User: The target is a DUF1878 domain-containing protein from Bacillaceae: MEDIIKRLEMLEYHQQLLIQMVDKNRHEFDWLIIKNRLTKEETAEFFELCEELNKKYQEQKADGFVFHVPLFQEFEKRLHSKLDCKEVIAACIKQGLYKELMIQLYKNLSN
The starting binder is a nanobody: DVQLVESGGGVVQPGGSLRLSCVASGYVLSFILMGWYRQAPGKEREKVAHIFTGGVTSYADSAKGRFTISRDESKNTVYLQMNSLRPEDTAAYYCRAGARDTGPDYWGQGTLVTVSS

Structure prediction before any mutation:
Amino acid sequence: MEDIIKRLEMLEYHQQLLIQMVDKNRHEFDWLIIKNRLTKEETAEFFELCEELNKKYQEQKADGFVFHVPLFQEFEKRLHSKLDCKEVIAACIKQGLYKELMIQLYKNLSN
Amino acid sequence: DVQLVESGGGVVQPGGSLRLSCVASGYVLSFILMGWYRQAPGKEREKVAHIFTGGVTSYADSAKGRFTISRDESKNTVYLQMNSLRPEDTAAYYCRAGARDTGPDYWGQGTLVTVSS
Repeated sequence: MEDIIKRLEMLEYHQQLLIQMVDKNRHEFDWLIIKNRLTKEETAEFFELCEELNKKYQEQKADGFVFHVPLFQEFEKRLHSKLDCKEVIAACIKQGLYKELMIQLYKNLSN
Repeated sequence: DVQLVESGGGVVQPGGSLRLSCVASGYVLSFILMGWYRQAPGKEREKVAHIFTGGVTSYADSAKGRFTISRDESKNTVYLQMNSLRPEDTAAYYCRAGARDTGPDYWGQGTLVTVSS
């Protein structure tokens, strides 16, 4: 118990030092992962959701019809509750992750 | 002008192991994902494993616990270690690289894996 607590305190201290060393520009999505404490598995689920929606987007684009609202609704519904929809879309655009898809999703955000 | 070249396929007995390699050449290091897919005769091509930016991995249920995807960025190579192979793993295995932004996915030519007595 005490050894585990000491280890956690050490890791939190090291994390704080690393945060101070990081230039958060160009890493906006990675920062959301850290800030919201997503695990590797939860991050994988996010990337797989993006892959699935990107496939749908590319198929619709090839067919000449992109249904922006249903894509956004599916993203919003399936997005992990730790992530804010508006924040993650913006972060992905800035970091260049699924940028074309995220620009389509961005069209559905109220300001 | 990105090329993906798979190697390491072959014939192996049930329970055996193989290691597939995929070497990316050309102007490569901006992919959001690299991955392995497979296609058995008469079946649709299916995901086996993905490795995303940051080293985050994902596996098809059929691969979990038996297959491991990894990447050596110094050699522009992605690997698939396949252990405990079964006859149903017999397929052509394809490497995929997905662009971060606009652009087509890149696919290799495939390498054949046969698991048989």
How does it sit?

Advisor: It lies against a mostly helical surface. CDR2's F52 packs on target F47, E48 and E51, while binder K47, H50 and S58 bond to target E48. CDR1's I32 touches target L97 and Y98. In CDR3, R96 forms a salt bridge with target E51, and R100 bonds to the backbone of target Q95 and Y98. Numbering is sequential along each chain, not by an antibody scheme. All structures and outcomes here are computed, not measured.

User: Does I32V+T53Y give the target a stronger partner than the starting design?

Advisor: Yes, a stronger one is predicted, and it becomes the parent. Where threonine only touched target F47, Y53 also packs on target D30 and L97 and hydrogen-bonds to D30 and Q95. Binder V32 keeps target Y98 but leaves L97. Tyrosine's reach plausibly helps, though the mutations' effects aren't separated.

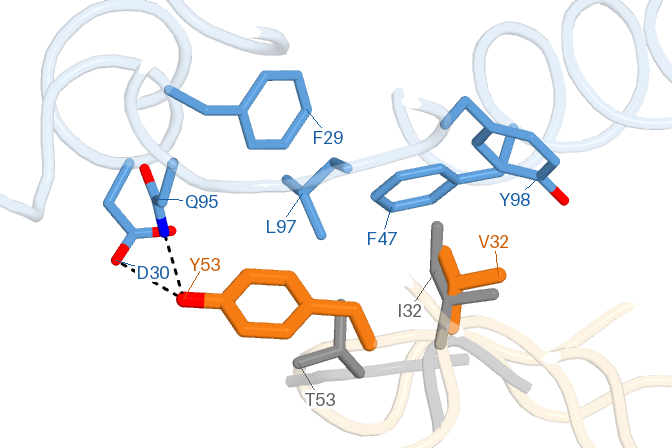
I32V+T53Y near target D30, F47, Q95, L97 and Y98, with old side chains gray, new ones orange and target residues blue. Throughout, dashed lines are the polar contacts of just the one model drawn; the text counts only contacts that most of the models share.

User: Comment on whether L33K favours or disfavours binding.

Advisor: It disfavours predicted binding. Lysine keeps leucine's packing on target E51 and adds a salt bridge, but binder R96 loses its own. The positive charges may compete for that glutamate.

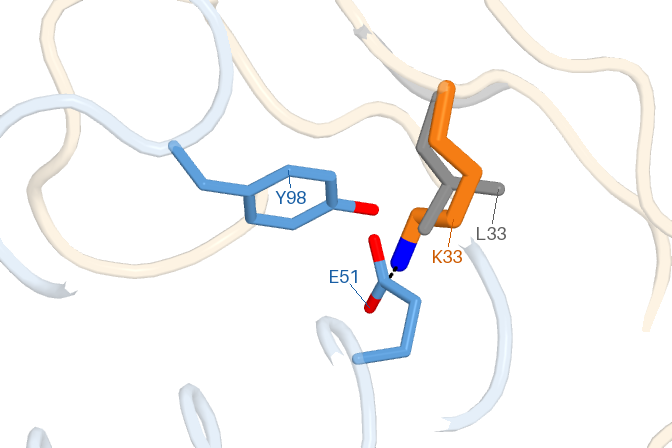
L33K beside target E51 and Y98.

User: Is Y53I likely to hurt the interaction?

Advisor: Yes, it likely does. Isoleucine still packs on target F47 and L97 but loses D30 and Q95, suggesting that tyrosine's length and hydroxyl matter beyond hydrophobic contact.

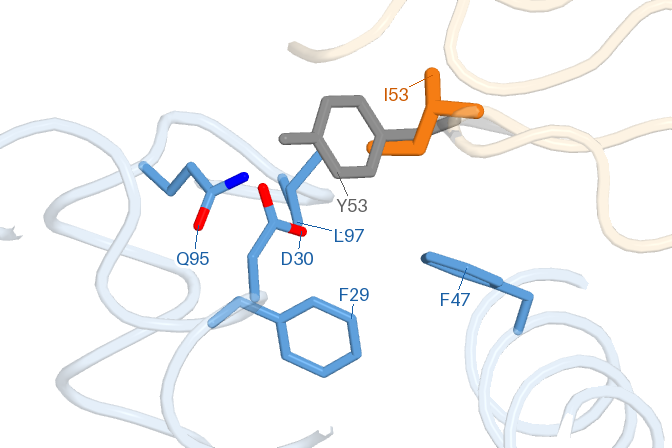
Y53I amid target D30, F47, Q95 and L97.

User: Does D101L make a stronger partner than the parent?

Advisor: No, a weaker one in the model. The backbone hydrogen bond from this position to target E100 disappears, as does binder R100's bond to target G96. Leucine finds no lasting contact and may disturb the loop's shape.

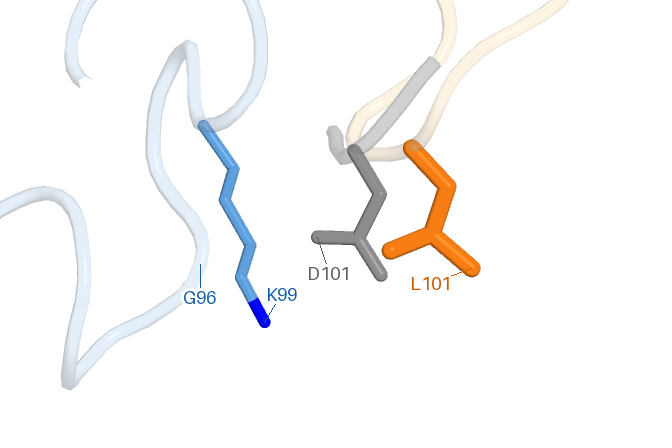
D101L near target G96 and K99.

User: Does P104V favour or disfavour binding?

Advisor: It favours predicted binding and is carried forward. Proline had no lasting contact and valine only grazes target Q58, but binder D101, T102 and G103 gain backbone hydrogen bonds to target K99, Q58 and N54, respectively. Removing proline's constraint probably lets CDR3 settle closer.

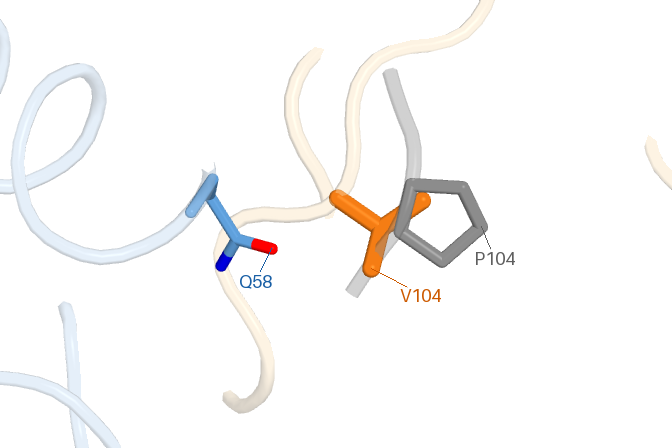
P104V beside target Q58.

User: Would R96Y+G98S+D105T hurt the interaction?

Advisor: No, it should help, and this mutant becomes the parent. Binder Y96 trades arginine's salt bridge for a hydrogen bond to target E51 and packing on E51 and K55. Binder S98 bonds to that glutamate where glycine made no steady contact, and T105 removes a negative charge near it. Framework Y37 also gains a bond to target K55. No single mutation can be credited.

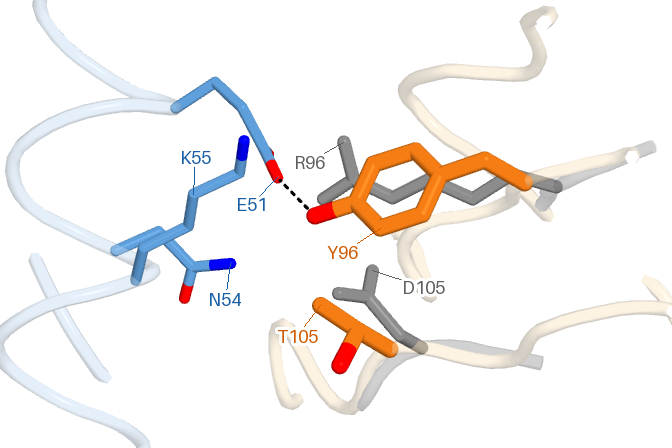
R96Y and D105T around target E51, N54 and K55.

User: Is F52Y+S98P+T102L a stronger partner?

Advisor: No, it is predicted to be far weaker. Binder Y52 keeps its packing and adds a hydrogen bond to target E48, but P98 loses target E51 and L102 loses target Q58 and E100. The CDR3 losses may outweigh the new bond.

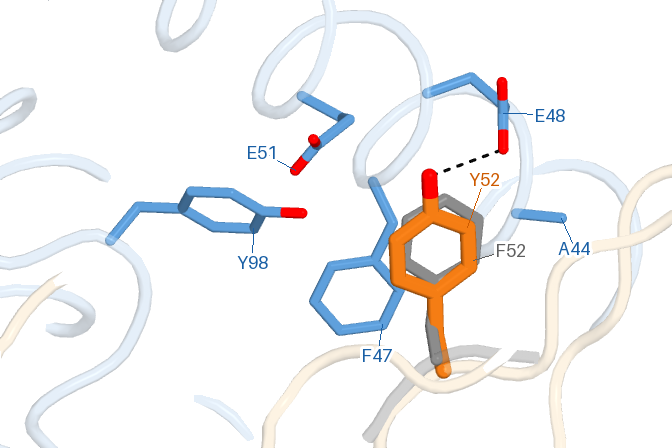
F52Y beside target F47, E48 and E51.

User: Which way does S58H+Y96Q move binding?

Advisor: It disfavours binding in the model. Binder H58 touches target E48 without serine's hydrogen bond. Binder Q96 still bonds to target E51 but lacks the ring's packing on E51 and K55. Either loss could be responsible.

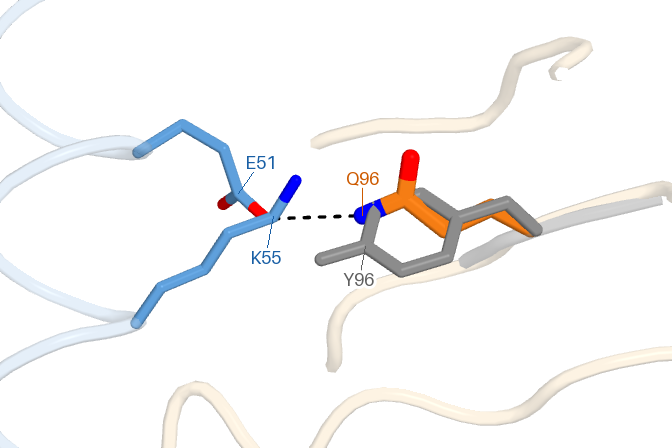
Y96Q beside target E51 and K55.

User: Is T105N likely to hurt?

Advisor: No, the interaction probably stays the same, so the parent stands. Both neutral side chains merely brush target E51 and N54, with asparagine also grazing Q58.

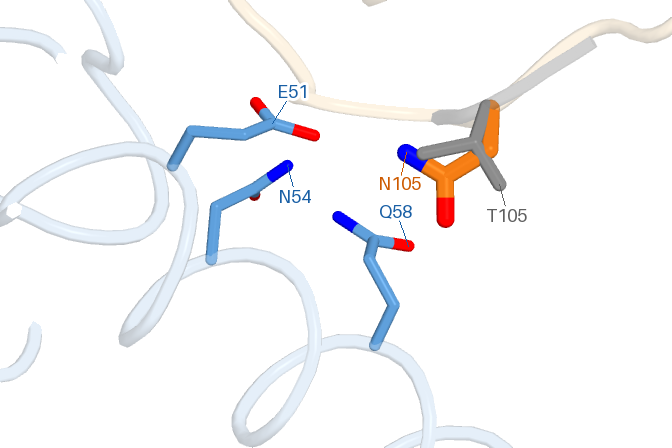
T105N near target E51, N54 and Q58.

User: Does V32M+S98Y give the target a stronger partner?

Advisor: No, a weaker one is expected. Methionine adds packing on target F47 and L97, but binder Y53 loses F47. The new tyrosine trades serine's bond to target E51 for packing on target Y98, which loses its backbone bond to binder R100. The larger side chains may crowd their neighbours.

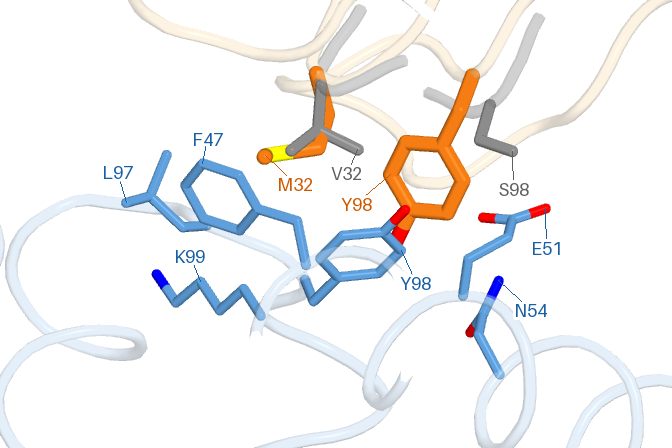
V32M+S98Y among target F47, E51, L97 and Y98.

User: Comment on how F52L+G103R affects binding.

Advisor: It strongly disfavours predicted binding. In the parent, F52 packs on target F47 and E48, and G103's backbone bonds to target N54 and Q58. The mutant cannot be placed reliably, so its contacts offer no explanation.

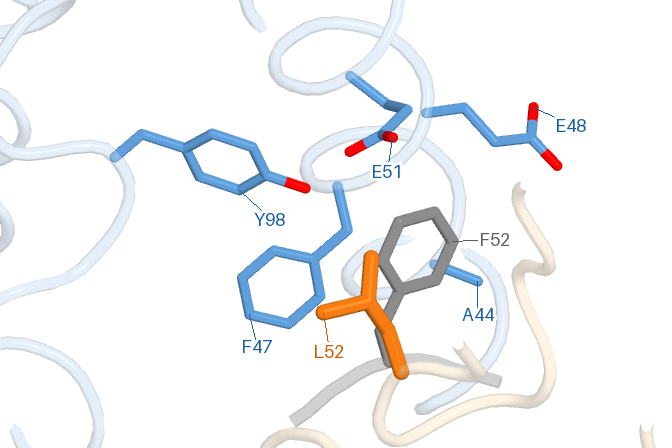
F52L with target F47, E48 and E51.

User: Would V32A+T102E+T105V harm the interaction?

Advisor: Yes, it likely would. All these positions keep their contacts, which leaves the result unexplained. Repulsion between binder E102 and target E100 is one possibility.

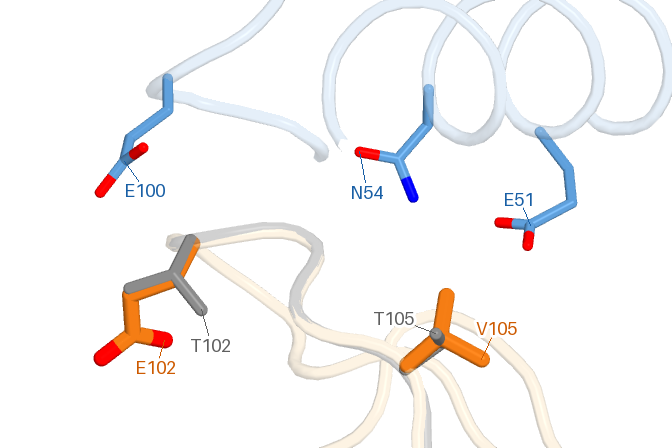
T102E and T105V near target E51, N54 and E100.

User: Does T57S make a stronger partner?

Advisor: No, an equivalent one is predicted, and the parent stays. Either residue just skims target A44, so threonine's methyl group seems dispensable.

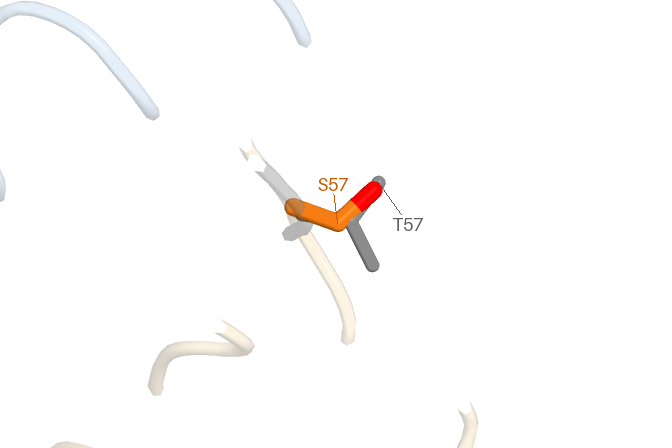
T57S, with no target residue close enough to be drawn.

User: Does V56I favour or disfavour binding?

Advisor: Neither, by prediction, so valine stays. Isoleucine keeps the packing on target T43 and A44 and also reaches K40, without evident benefit.

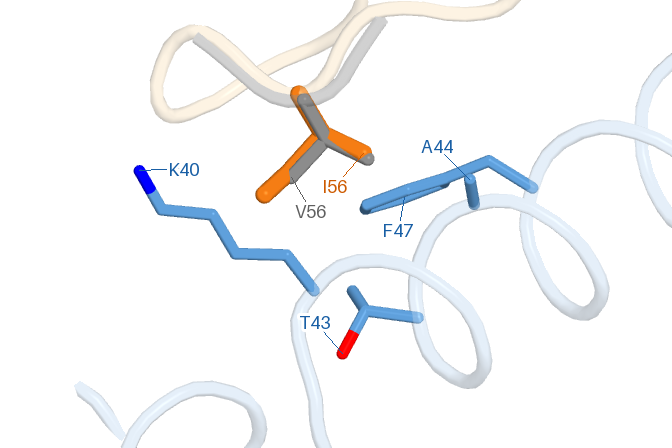
V56I beside target K40, T43 and A44.

User: Is V56I+S98P+D101T likely to hurt?

Advisor: Yes, it likely hurts badly. Binder P98 lacks serine's bond to target E51, T101 loses the backbone bonds to target K99 and E100, and neighbouring R100 and T102 lose bonds too. Since V56I alone makes little difference, the CDR3 mutations are the likelier cause.

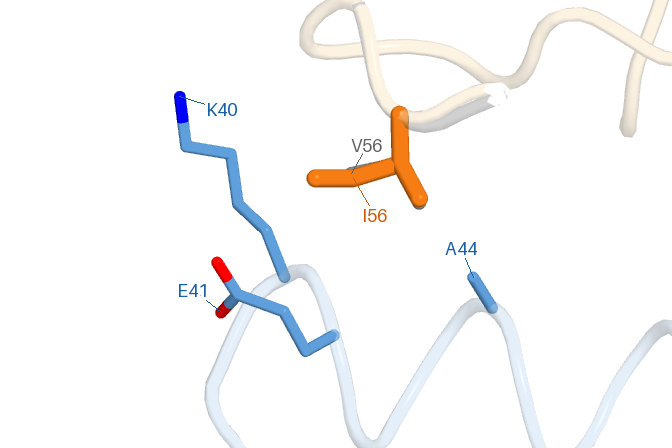
V56I near target K40, E41 and A44, with the old binder laid onto the new pose.

User: Is H50N+T102L a stronger partner?

Advisor: No, a far weaker one in the model. Binder N50 preserves the hydrogen bond to target E48, while L102 keeps its backbone bond to target Q58 but stops packing on E100. That modest change doesn't explain so large a drop.

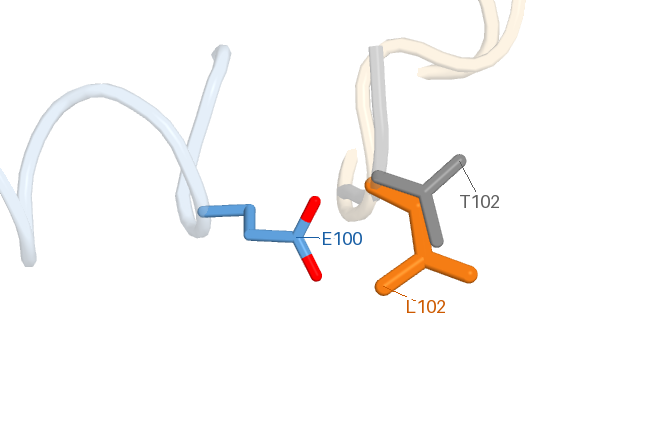
T102L beside target E100.

User: Does F52L alone favour or disfavour binding?

Advisor: It strongly disfavours predicted binding. Leucine packs on target E48 and E51 but loses F47, and the nanobody adopts a different pose. The aromatic ring appears to anchor the parent's orientation.

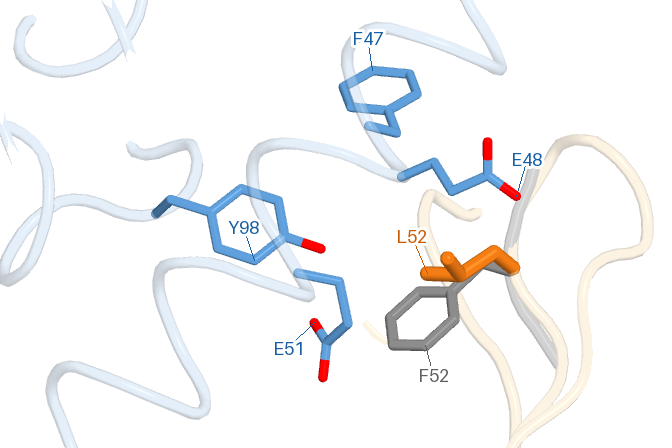
F52L near target F47, E48 and E51, with the old binder laid onto the new pose.

User: Which design is best overall?

Advisor: The one carrying I32V+T53Y+R96Y+G98S+P104V+D105T, which has a confidently modelled interface and is predicted to bind far better than the start.

Its sequence is: DVQLVESGGGVVQPGGSLRLSCVASGYVLSFVLMGWYRQAPGKEREKVAHIFYGGVTSYADSAKGRFTISRDESKNTVYLQMNSLRPEDTAAYYCYASARDTGVTYWGQGTLVTVSS

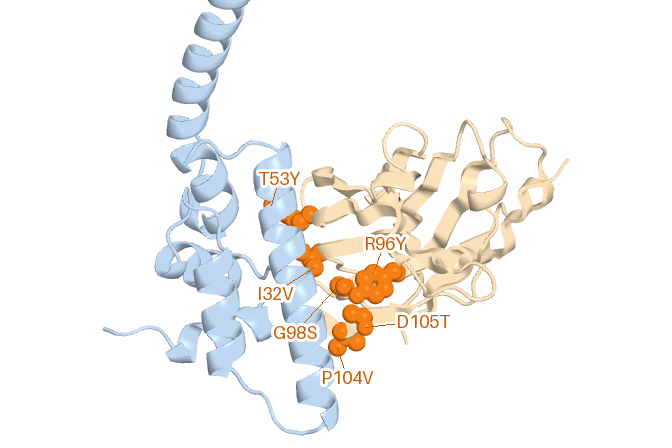
The whole final complex, with the target pale blue, the binder pale orange and side chains that differ from the start as orange spheres.

User: What does this target want from a binder?

Advisor: In CDR2, the predictions favour F52's ring against target F47 and E48, and Y53, whose ring and hydroxyl link target D30, F47, Q95 and L97. Binder K47, H50 and S58 supply charged or polar partners for target E48.

In CDR3, they favour Y96 and a small polar S98 at target E51, with neutral T105 nearby, though these arrived together. Valine is preferred to proline at binder 104, probably because it lets R100 through G103 form a hydrogen-bond network, largely through backbone, with target N54, Q58 and the stretch from Q95 to E100.

Binder 56, 57 and 105 tolerate the conservative swaps tried. The predictions argue against leucine at binder 52 or 101, isoleucine at 53, and lysine at 33, at least alongside R96. Replacing binder S98 or T102 also fares poorly, though only in combinations. Above all, they disfavour new contacts that come at the cost of the aromatic anchors or CDR3's backbone bonds.